# Swapping side chains on a minibinder for an EthD domain protein

A glutamine on a loop of the target, an EthD domain-containing protein from Microbacterium, lay against a leucine and two tyrosines of a 77-residue helical minibinder. Elsewhere the site offered arginines, a lysine and small hydrophobic patches.

Target sequence: MATSLFIVHTNPVEGRESEFEDWYTNRHLADVVAIPGFVRARRYRLADAQFAPLADFRYAAVYEIDGDPADAMRALRHALKAGLEVSSSMAQPVYATVYEPITEWVTEQHT

Starting binder sequence: DEARREFEERMERRLEEMRRALERAAEESLEAILRVYQEYRERVAREAREAGHPLSAEYQDELHSIYMAYVLSVLPD

The predicted pose of the binder on its target:
């Protein structure tokens, strides 16, 4: 079953890096996954290894969405309006986008 | 003391100025809201450095909270 992805690229506010990491890792990720349509998530840090020396964001969170991503985005907006915490230690702007699957996972072999 | 009280009053004025600017920006676009927030974040950070007083976490939270209120006001249902 193919999921859609909600990918959020972020930077911490300068000098508030520990607060940002604590909030995101220990509260925010779980808070978003609890919203209808979101099924799991993982956080990533910008790696030293890059294809090209260009990087605007130090972190990304990847959320998997089951079902219509429009419904998940509506639920997320509703949660934000209802008071879902967004820490001031997360710098603005962020880059957040939804992608839908257009293939299955491609693996080394198909028999 | 007098210098700290004047600095704190100045920072309160910046919050109200930003609130008014955000109200106008919200009639335009989400991008305009973001631009106003970034401008005021930079202004208050500069003024805090010049005054030798760090911005409190409470002040930064309030600045962010005002910004988020306007962001939420323009998001679709």
């Amino acid at each position: 079953m193919a999921t859609s992805l909600f990918i959020v690229h972020t930077n911490p506010v300068e000098g508030r890096e520990s607060e940002f990491e604590d909030w995101y890792t220990n509260r925010h990720l779980a808070d978003v996954v609890a919203i209808p349509g979101f099924v799991r998530a993982r956080r990533y840090r910008l790696a030293d290894a890059q294809f090209a020396p260009l990087a605007d964001f130090r972190y990304a969170a990847v959320y998997e969405i089951d079902g219509d991503p429009a419904d998940a985005m509506r639920a997320l907006r509703h949660a934000l309006k209802a008071g879902l915490e967004v820490s001031s230690s997360m710098a603005q702007p962020v880059y957040a986008t939804v992608y839908e699957p257009i293939t299955e996972w491609v693996t080394e072999q198909h028999t | 003391d007098e210098a700290r009280r004047e600095f704190e009053e100045r920072m309160e004025r910046r919050l109200e100025e930003m609130r008014r600017a955000l109200e106008r920006a919200a009639e335009e676009s989400l991008e305009a809201i973001l631009r106003v927030y970034q401008e005021y974040r930079e202004r208050v950070a500069r003024e805090a450095r010049e005054a030798g007083h760090p911005l409190s976490a409470e002040y930064q939270d309030e600045l962010h909270s005002i910004y988020m209120a306007y962001v939420l006001s323009v998001l679709p249902d």

All structures here were computed, and each swap's effect was judged from the predicted interface, not measured. Each trial altered the binder in the working design, the best version up to that point.

1. Q38I/A57V changed two helices at once. Binder Gln38, in helix 2, only grazed target Gln92 and Pro93, while binder Ala57, in helix 3, had no lasting contact. The pair ranked better and entered the working design. Ile38 rested against target Gln92 and Pro93, and Val57 brushed target Arg16 and Glu19, although binder Leu34 left target Pro93 and binder Tyr67 lost its hydrogen bond to target Gln92. Added nonpolar contact may have outweighed those losses, but neither swap was tested alone.

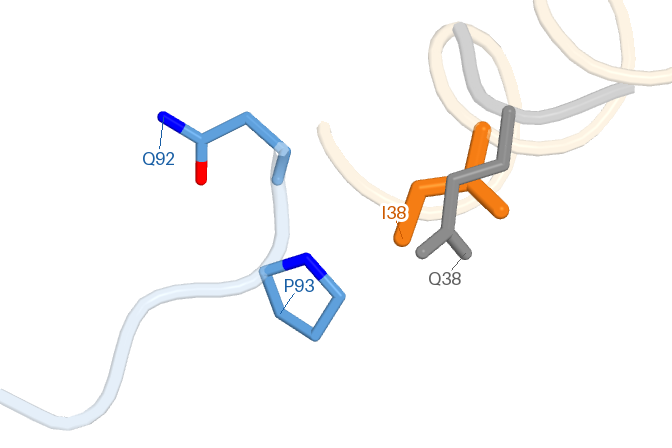
Q38I beside target Gln92 and Pro93, with the old side chain gray, the new one orange and target residues blue. The close-ups each come from a single predicted structure, whose polar contacts are dashed; some don't hold up in repeat predictions, and the text doesn't count them.

2. A45Q lengthened a helix 2 alanine that made no consistent contact with the target. The variant ranked worse and was dropped. Gln45 found no partner either, and binder Ile38 lost touch with target Gln92. The contacts did not explain how this came about.

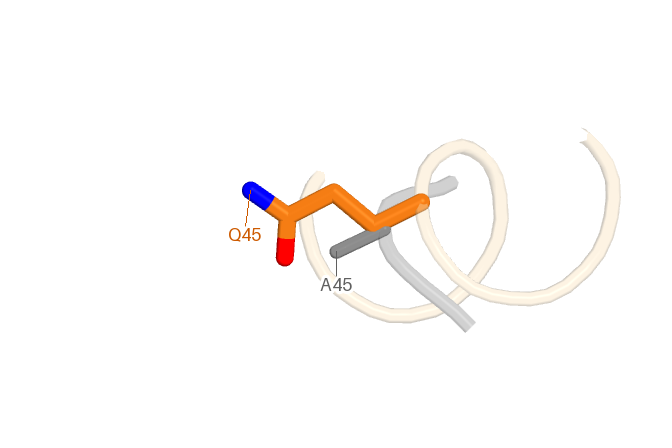
A45Q, with no target residue near enough to draw.

3. S73P put proline into helix 3, replacing a serine with no regular target partner. It was predicted to be very harmful, and the binder could no longer be placed reliably. Proline lacks the backbone NH that helical hydrogen bonding uses, so it probably distorted the turn leading into the binder's tail.

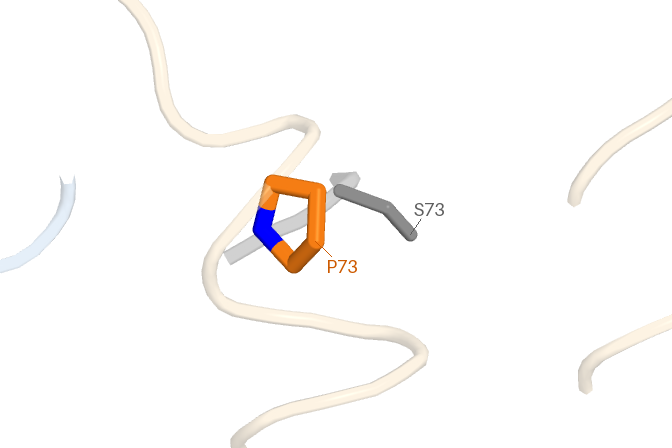
S73P, with no target residue within drawing range.

4. H64Q replaced a helix 3 histidine that lay against target Val86 and Ser88. The result ranked worse. Gln64 hydrogen-bonded to the backbone of target Ser88, Met90 and Gln92 and leaned on Gln92, while other contacts shifted and binder Ile38 left target Gln92 and Pro93. The new bonds apparently did not repay the disturbed packing, perhaps because polar groups must shed water to form them.

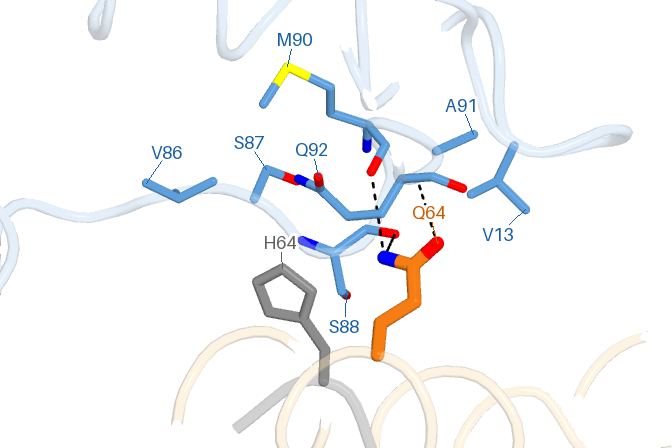
H64Q among target residues including Val86, Ser88, Met90 and Gln92.

5. P76W altered the tail, where binder Pro76 sat against target Arg77 and hydrogen-bonded to it through the backbone. This ranked far worse, with no dependable binding arrangement. Proline's rigid ring may have held the tail in a shape that tryptophan could not maintain.

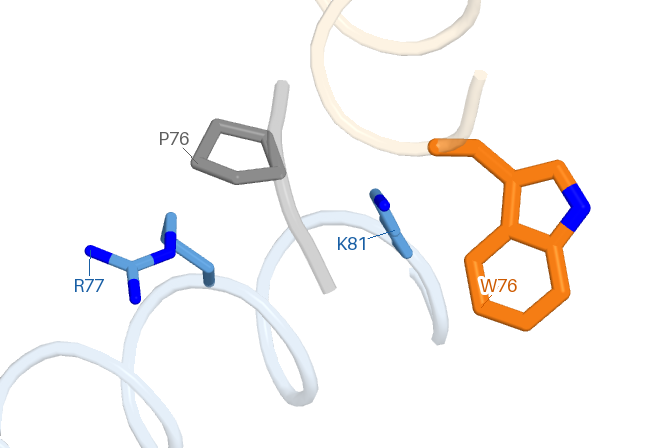
P76W laid onto the earlier design's pose, beside target Arg77 and Lys81.

6. Y67M/P76Q exchanged the helix 3 tyrosine touching target Gln92 and the tail proline touching target Arg77. Together they were predicted to be very harmful, leaving the binder's position uncertain. A looser tail would fit both proline replacements, though losing the aromatic ring could also have contributed.

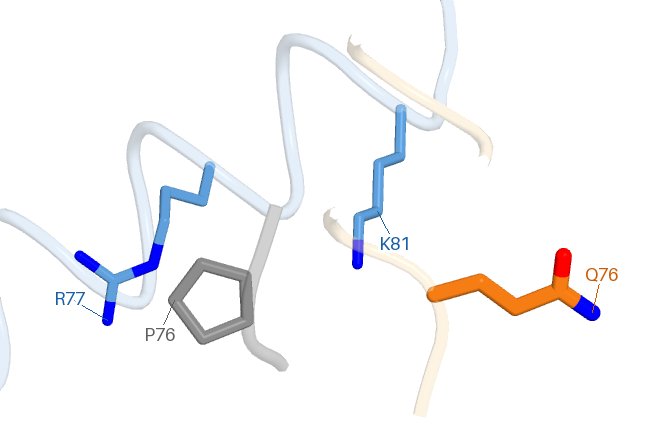
P76Q overlaid on the earlier design's pose, near target Arg77 and Lys81.

7. H64D/L75A replaced the histidine beside target Val86 and Ser88, along with a tail leucine that contacted target Arg77 and used its backbone to hydrogen-bond to target Lys81. The pair ranked far worse and gave no trustworthy complex. Both swaps removed packing surface, and aspartate is costly to bury, so either could have been responsible.

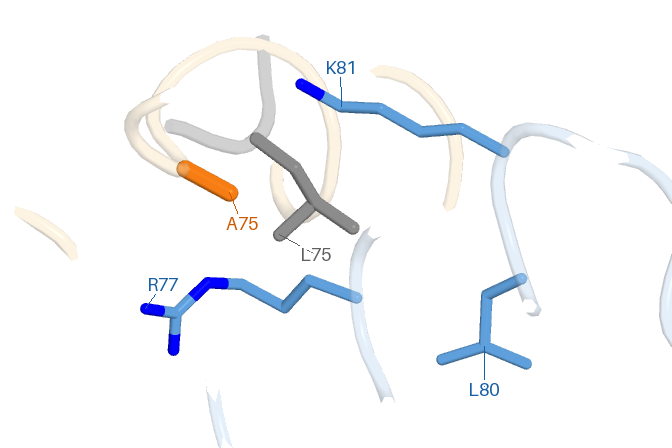
L75A with target Arg77, Leu80 and Lys81.

8. Q60S shortened a helix 3 glutamine that hydrogen-bonded to target Arg16. The swap was predicted to be harmful. Ser60 scarcely reached the arginine, and binder Ile38 lost target Gln92 and Pro93 as binder Leu34 regained Pro93. Serine was probably too short to preserve the bond.

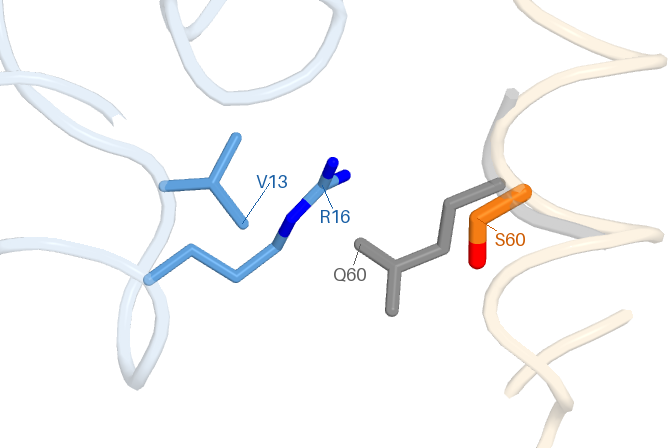
Q60S near target Val13 and Arg16.

9. Q60D/D61Y changed neighbors in helix 3. Binder Gln60 hydrogen-bonded to target Arg16, while binder Asp61 formed a salt bridge with that arginine, hydrogen-bonded to target Ser88 and sat near the like charge of target Glu19. The variant ranked far worse. Asp60 took up a salt bridge with the arginine, but Tyr61 only skimmed target Ser88 and binder Ile38 lost its contacts. Moving the acid along the helix seemingly could not reproduce the original geometry.

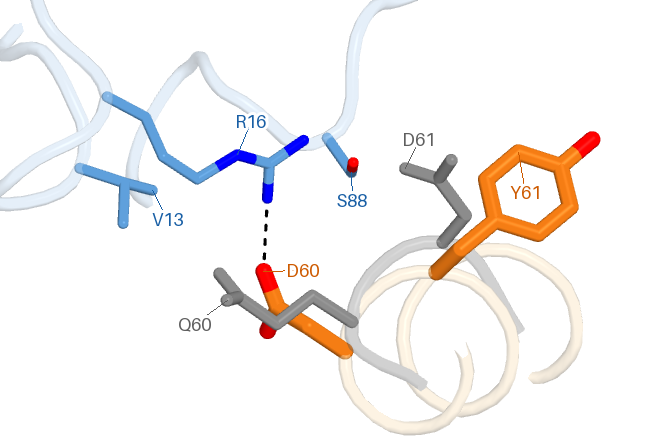
Q60D/D61Y with target Val13, Arg16 and Ser88.

10. Q60D/L72Y again replaced the glutamine bonded to target Arg16, this time with a helix 3 leucine nestled against target Leu80 and Lys81. The combination was predicted to be very harmful. Asp60 made its salt bridge and Tyr72 kept the leucine's partners, yet binder Ile38 lost target Gln92 and Pro93, and binder Met68 lost target Val86. The bulky ring may have displaced the binder, although Asp60, shared with the previous trial, was also a possible cause.

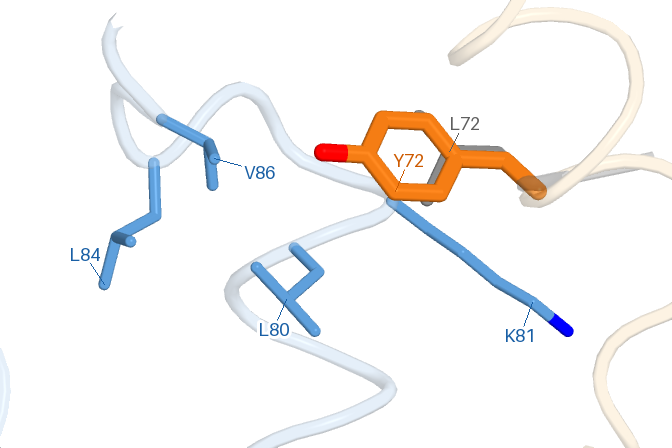
L72Y among target Leu80, Lys81, Leu84 and Val86.

11. Y37Q took a helix 2 aromatic ring away from target Gln92. It ranked far worse. Gln37 still touched that residue, but binder Leu34 and Ile38 no longer did, and a new hydrogen bond from binder His64 to the backbone of target Val86 did not compensate. The broad ring likely helped seat the target glutamine among its nonpolar partners.

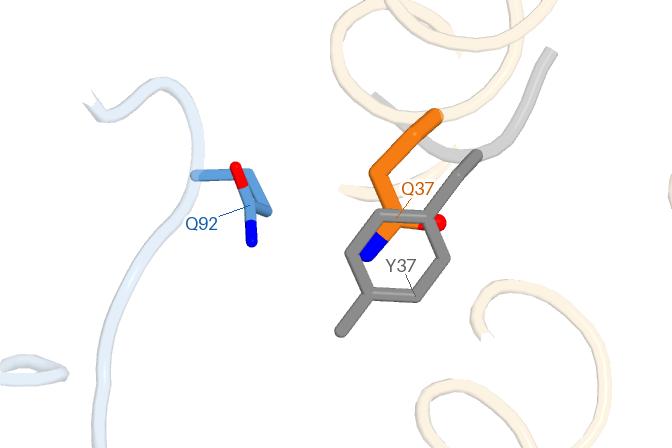
Y37Q beside target Gln92.

12. D61Y, now alone, replaced the aspartate that bonded to target Arg16 and Ser88 and lay near target Glu19. It was predicted to be very harmful, and no reliable placement emerged. Together with trial 9, this suggested that the salt bridge and hydrogen bond were worth more than relief from the nearby negative charge, or that tyrosine was too large here.

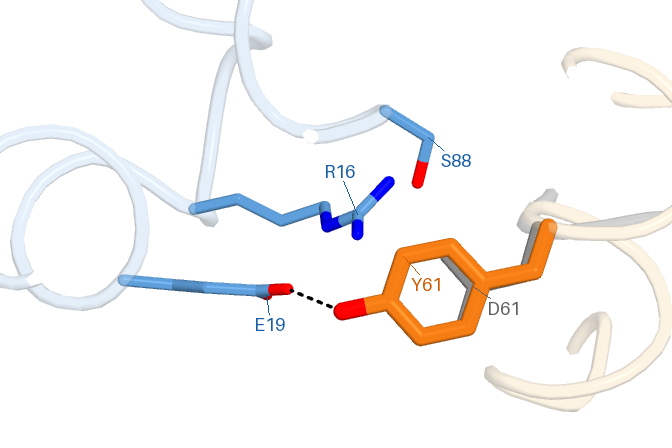
D61Y with target Arg16, Glu19 and Ser88.

13. R41F replaced a helix 2 arginine that lay along target Gln92 and hydrogen-bonded to its backbone. The swap ranked better and joined the working design. Phe41 settled against target Val13 instead. Covering that hydrophobic side chain with a ring was plausibly more favorable than pinning down a flexible, charged arginine.

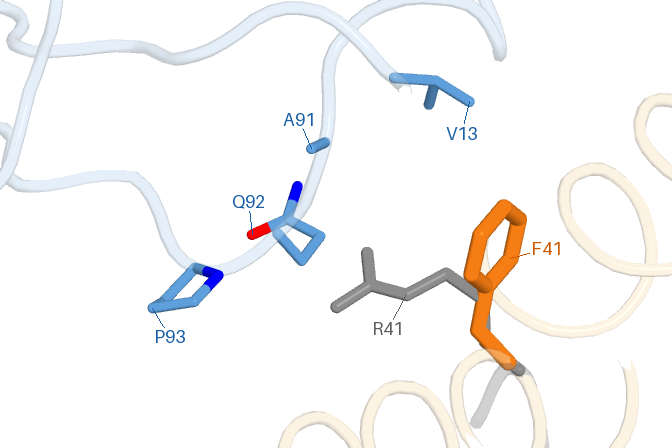
R41F among target Val13, Ala91, Gln92 and Pro93.

14. I38V/L72H trimmed the isoleucine against target Gln92 and Pro93 and replaced the leucine against target Leu80 and Lys81. This ranked far worse, and the modelled complex was too uncertain to interpret. A polar histidine may have suited the target leucine poorly, or valine may have fallen short of the target loop.

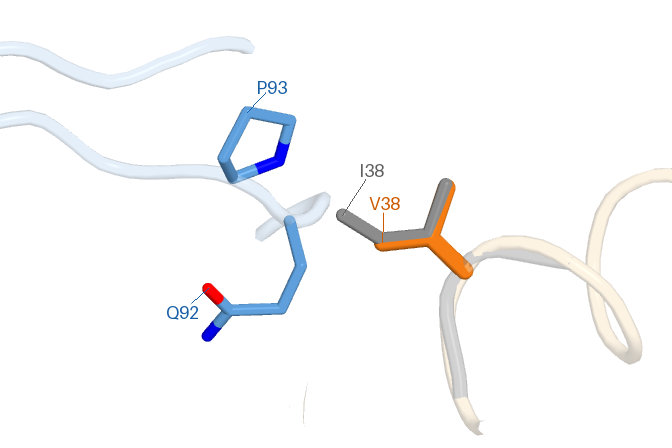
I38V laid onto the earlier design's pose, beside target Gln92 and Pro93.

15. F41L/L75D exchanged the ring on target Val13 and the tail leucine that met target Arg77 and Lys81. The swaps were predicted to be very harmful, yielding no credible arrangement. An acid might seem a good match for those basic residues, but their long stems also offer nonpolar surface, which leucine probably used. Loss of the ring could have mattered too.

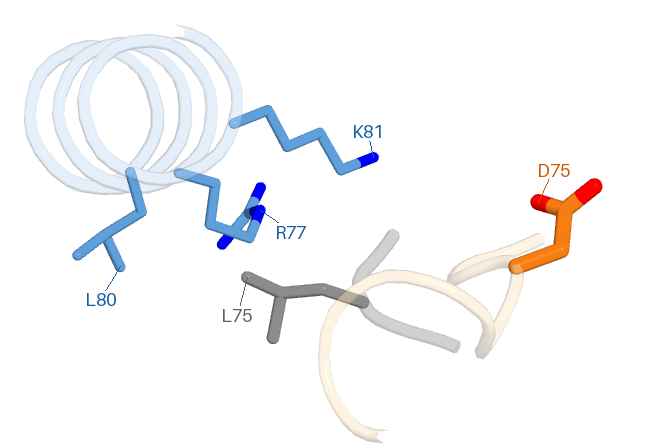
L75D overlaid on the earlier design's pose, with target Arg77, Leu80 and Lys81.

16. L34E/L72I changed a helix 2 leucine touching target Gln92 and the helix 3 leucine touching target Leu80 and Lys81. The pair was predicted to be helpful and was carried forward. Glu34 made no persistent target contact, while Ile72 retained the leucine's partners. Isoleucine may have fitted that patch more snugly, or glutamate may have suited an exposed position, but the contacts did not settle which.

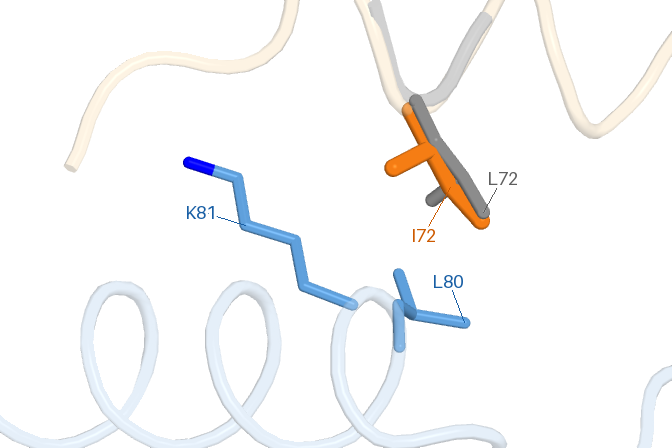
L72I beside target Leu80 and Lys81.

17. V57Q replaced the helix 3 valine, which by now rested against target Arg16. The variant ranked worse, so valine stayed. Gln57 kept that contact and added a hydrogen bond to target Glu19. An exposed bond competes with water and perhaps gained too little to justify a longer, more flexible side chain.

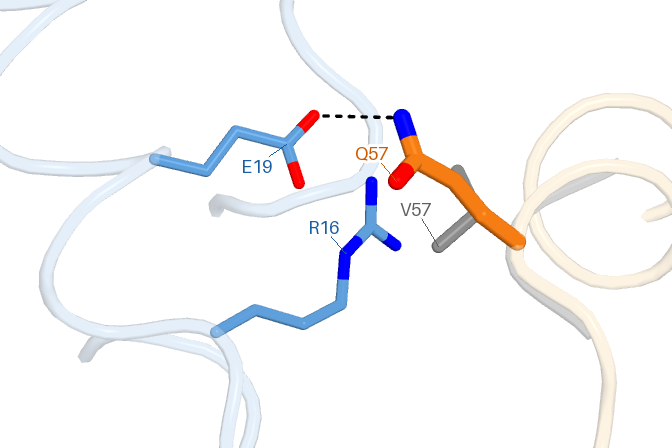
V57Q near target Arg16 and Glu19.

18. L75V shortened the tail leucine, which now contacted target Arg77 and Leu80 while its backbone bonded to target Lys81. It was predicted to be harmful and was set aside. Val75 kept the backbone bond and the arginine contact but leaned on target Lys81 instead of Leu80, which binder Ile72 also lost. Leucine's nonpolar reach probably mattered, consistent with the alanine and aspartate variants.

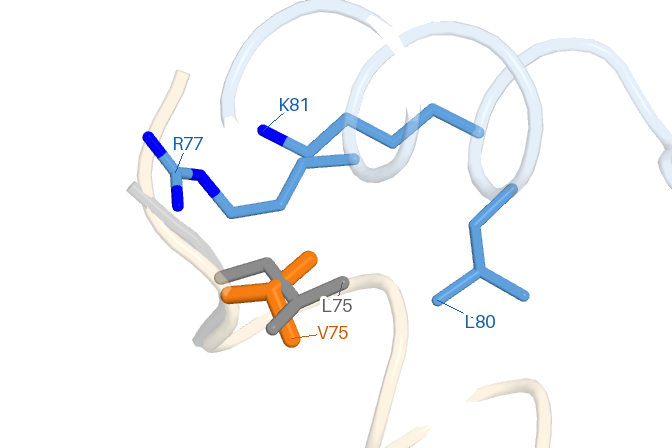
L75V with target Arg77, Leu80 and Lys81.

The best design overall came from trial 16 and carried L34E/Q38I/R41F/A57V/L72I. It ranked far better than the start, and its interface was predicted with confidence.

Final binder sequence: DEARREFEERMERRLEEMRRALERAAEESLEAIERVYIEYFERVAREAREAGHPLSVEYQDELHSIYMAYVISVLPD

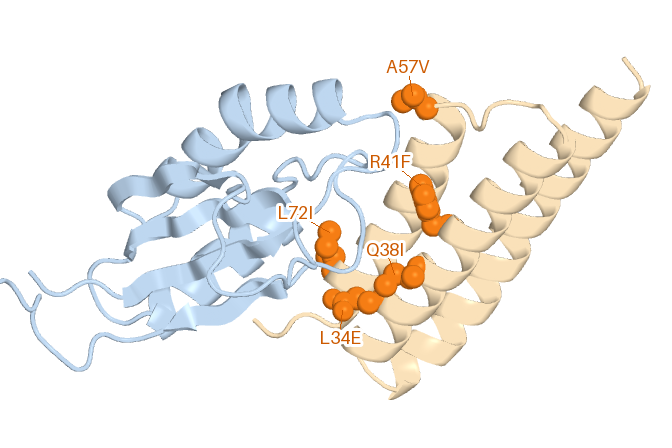
The whole final complex, with the target pale blue, the binder pale orange and side chains that differ from the start as orange spheres.

Against this target, the predictions favored a largely nonpolar face on binder helix 2: aromatic Tyr37 against target Gln92, Ile38 against target Gln92 and Pro93, and Phe41 on target Val13. On helix 3 they favored compact Val57, long polar Gln60 and acidic Asp61 around target Arg16, the His64 ring beside target Val86 and Ser88, and aliphatic Ile72 against target Leu80 and Lys81. Binder Tyr67 and Met68 added packing on target Gln92 and Val86, respectively. In the tail, the favored arrangement was a full-length Leu75, a rigid Pro76 and an acidic Asp77, with backbone hydrogen bonds to target Arg77 and Lys81 and a salt bridge to that lysine. The preferences at binder positions 38, 67 and 72 rested only on paired swaps, and positions 68 and 77 were never varied.

The predictions argued against putting proline late in helix 3, removing it from the tail, shortening binder Gln60 or Leu75, and giving up the Tyr37 ring or the Asp61 charge. They also disfavored glutamine at binder positions 57 and 64, even though it added hydrogen bonds.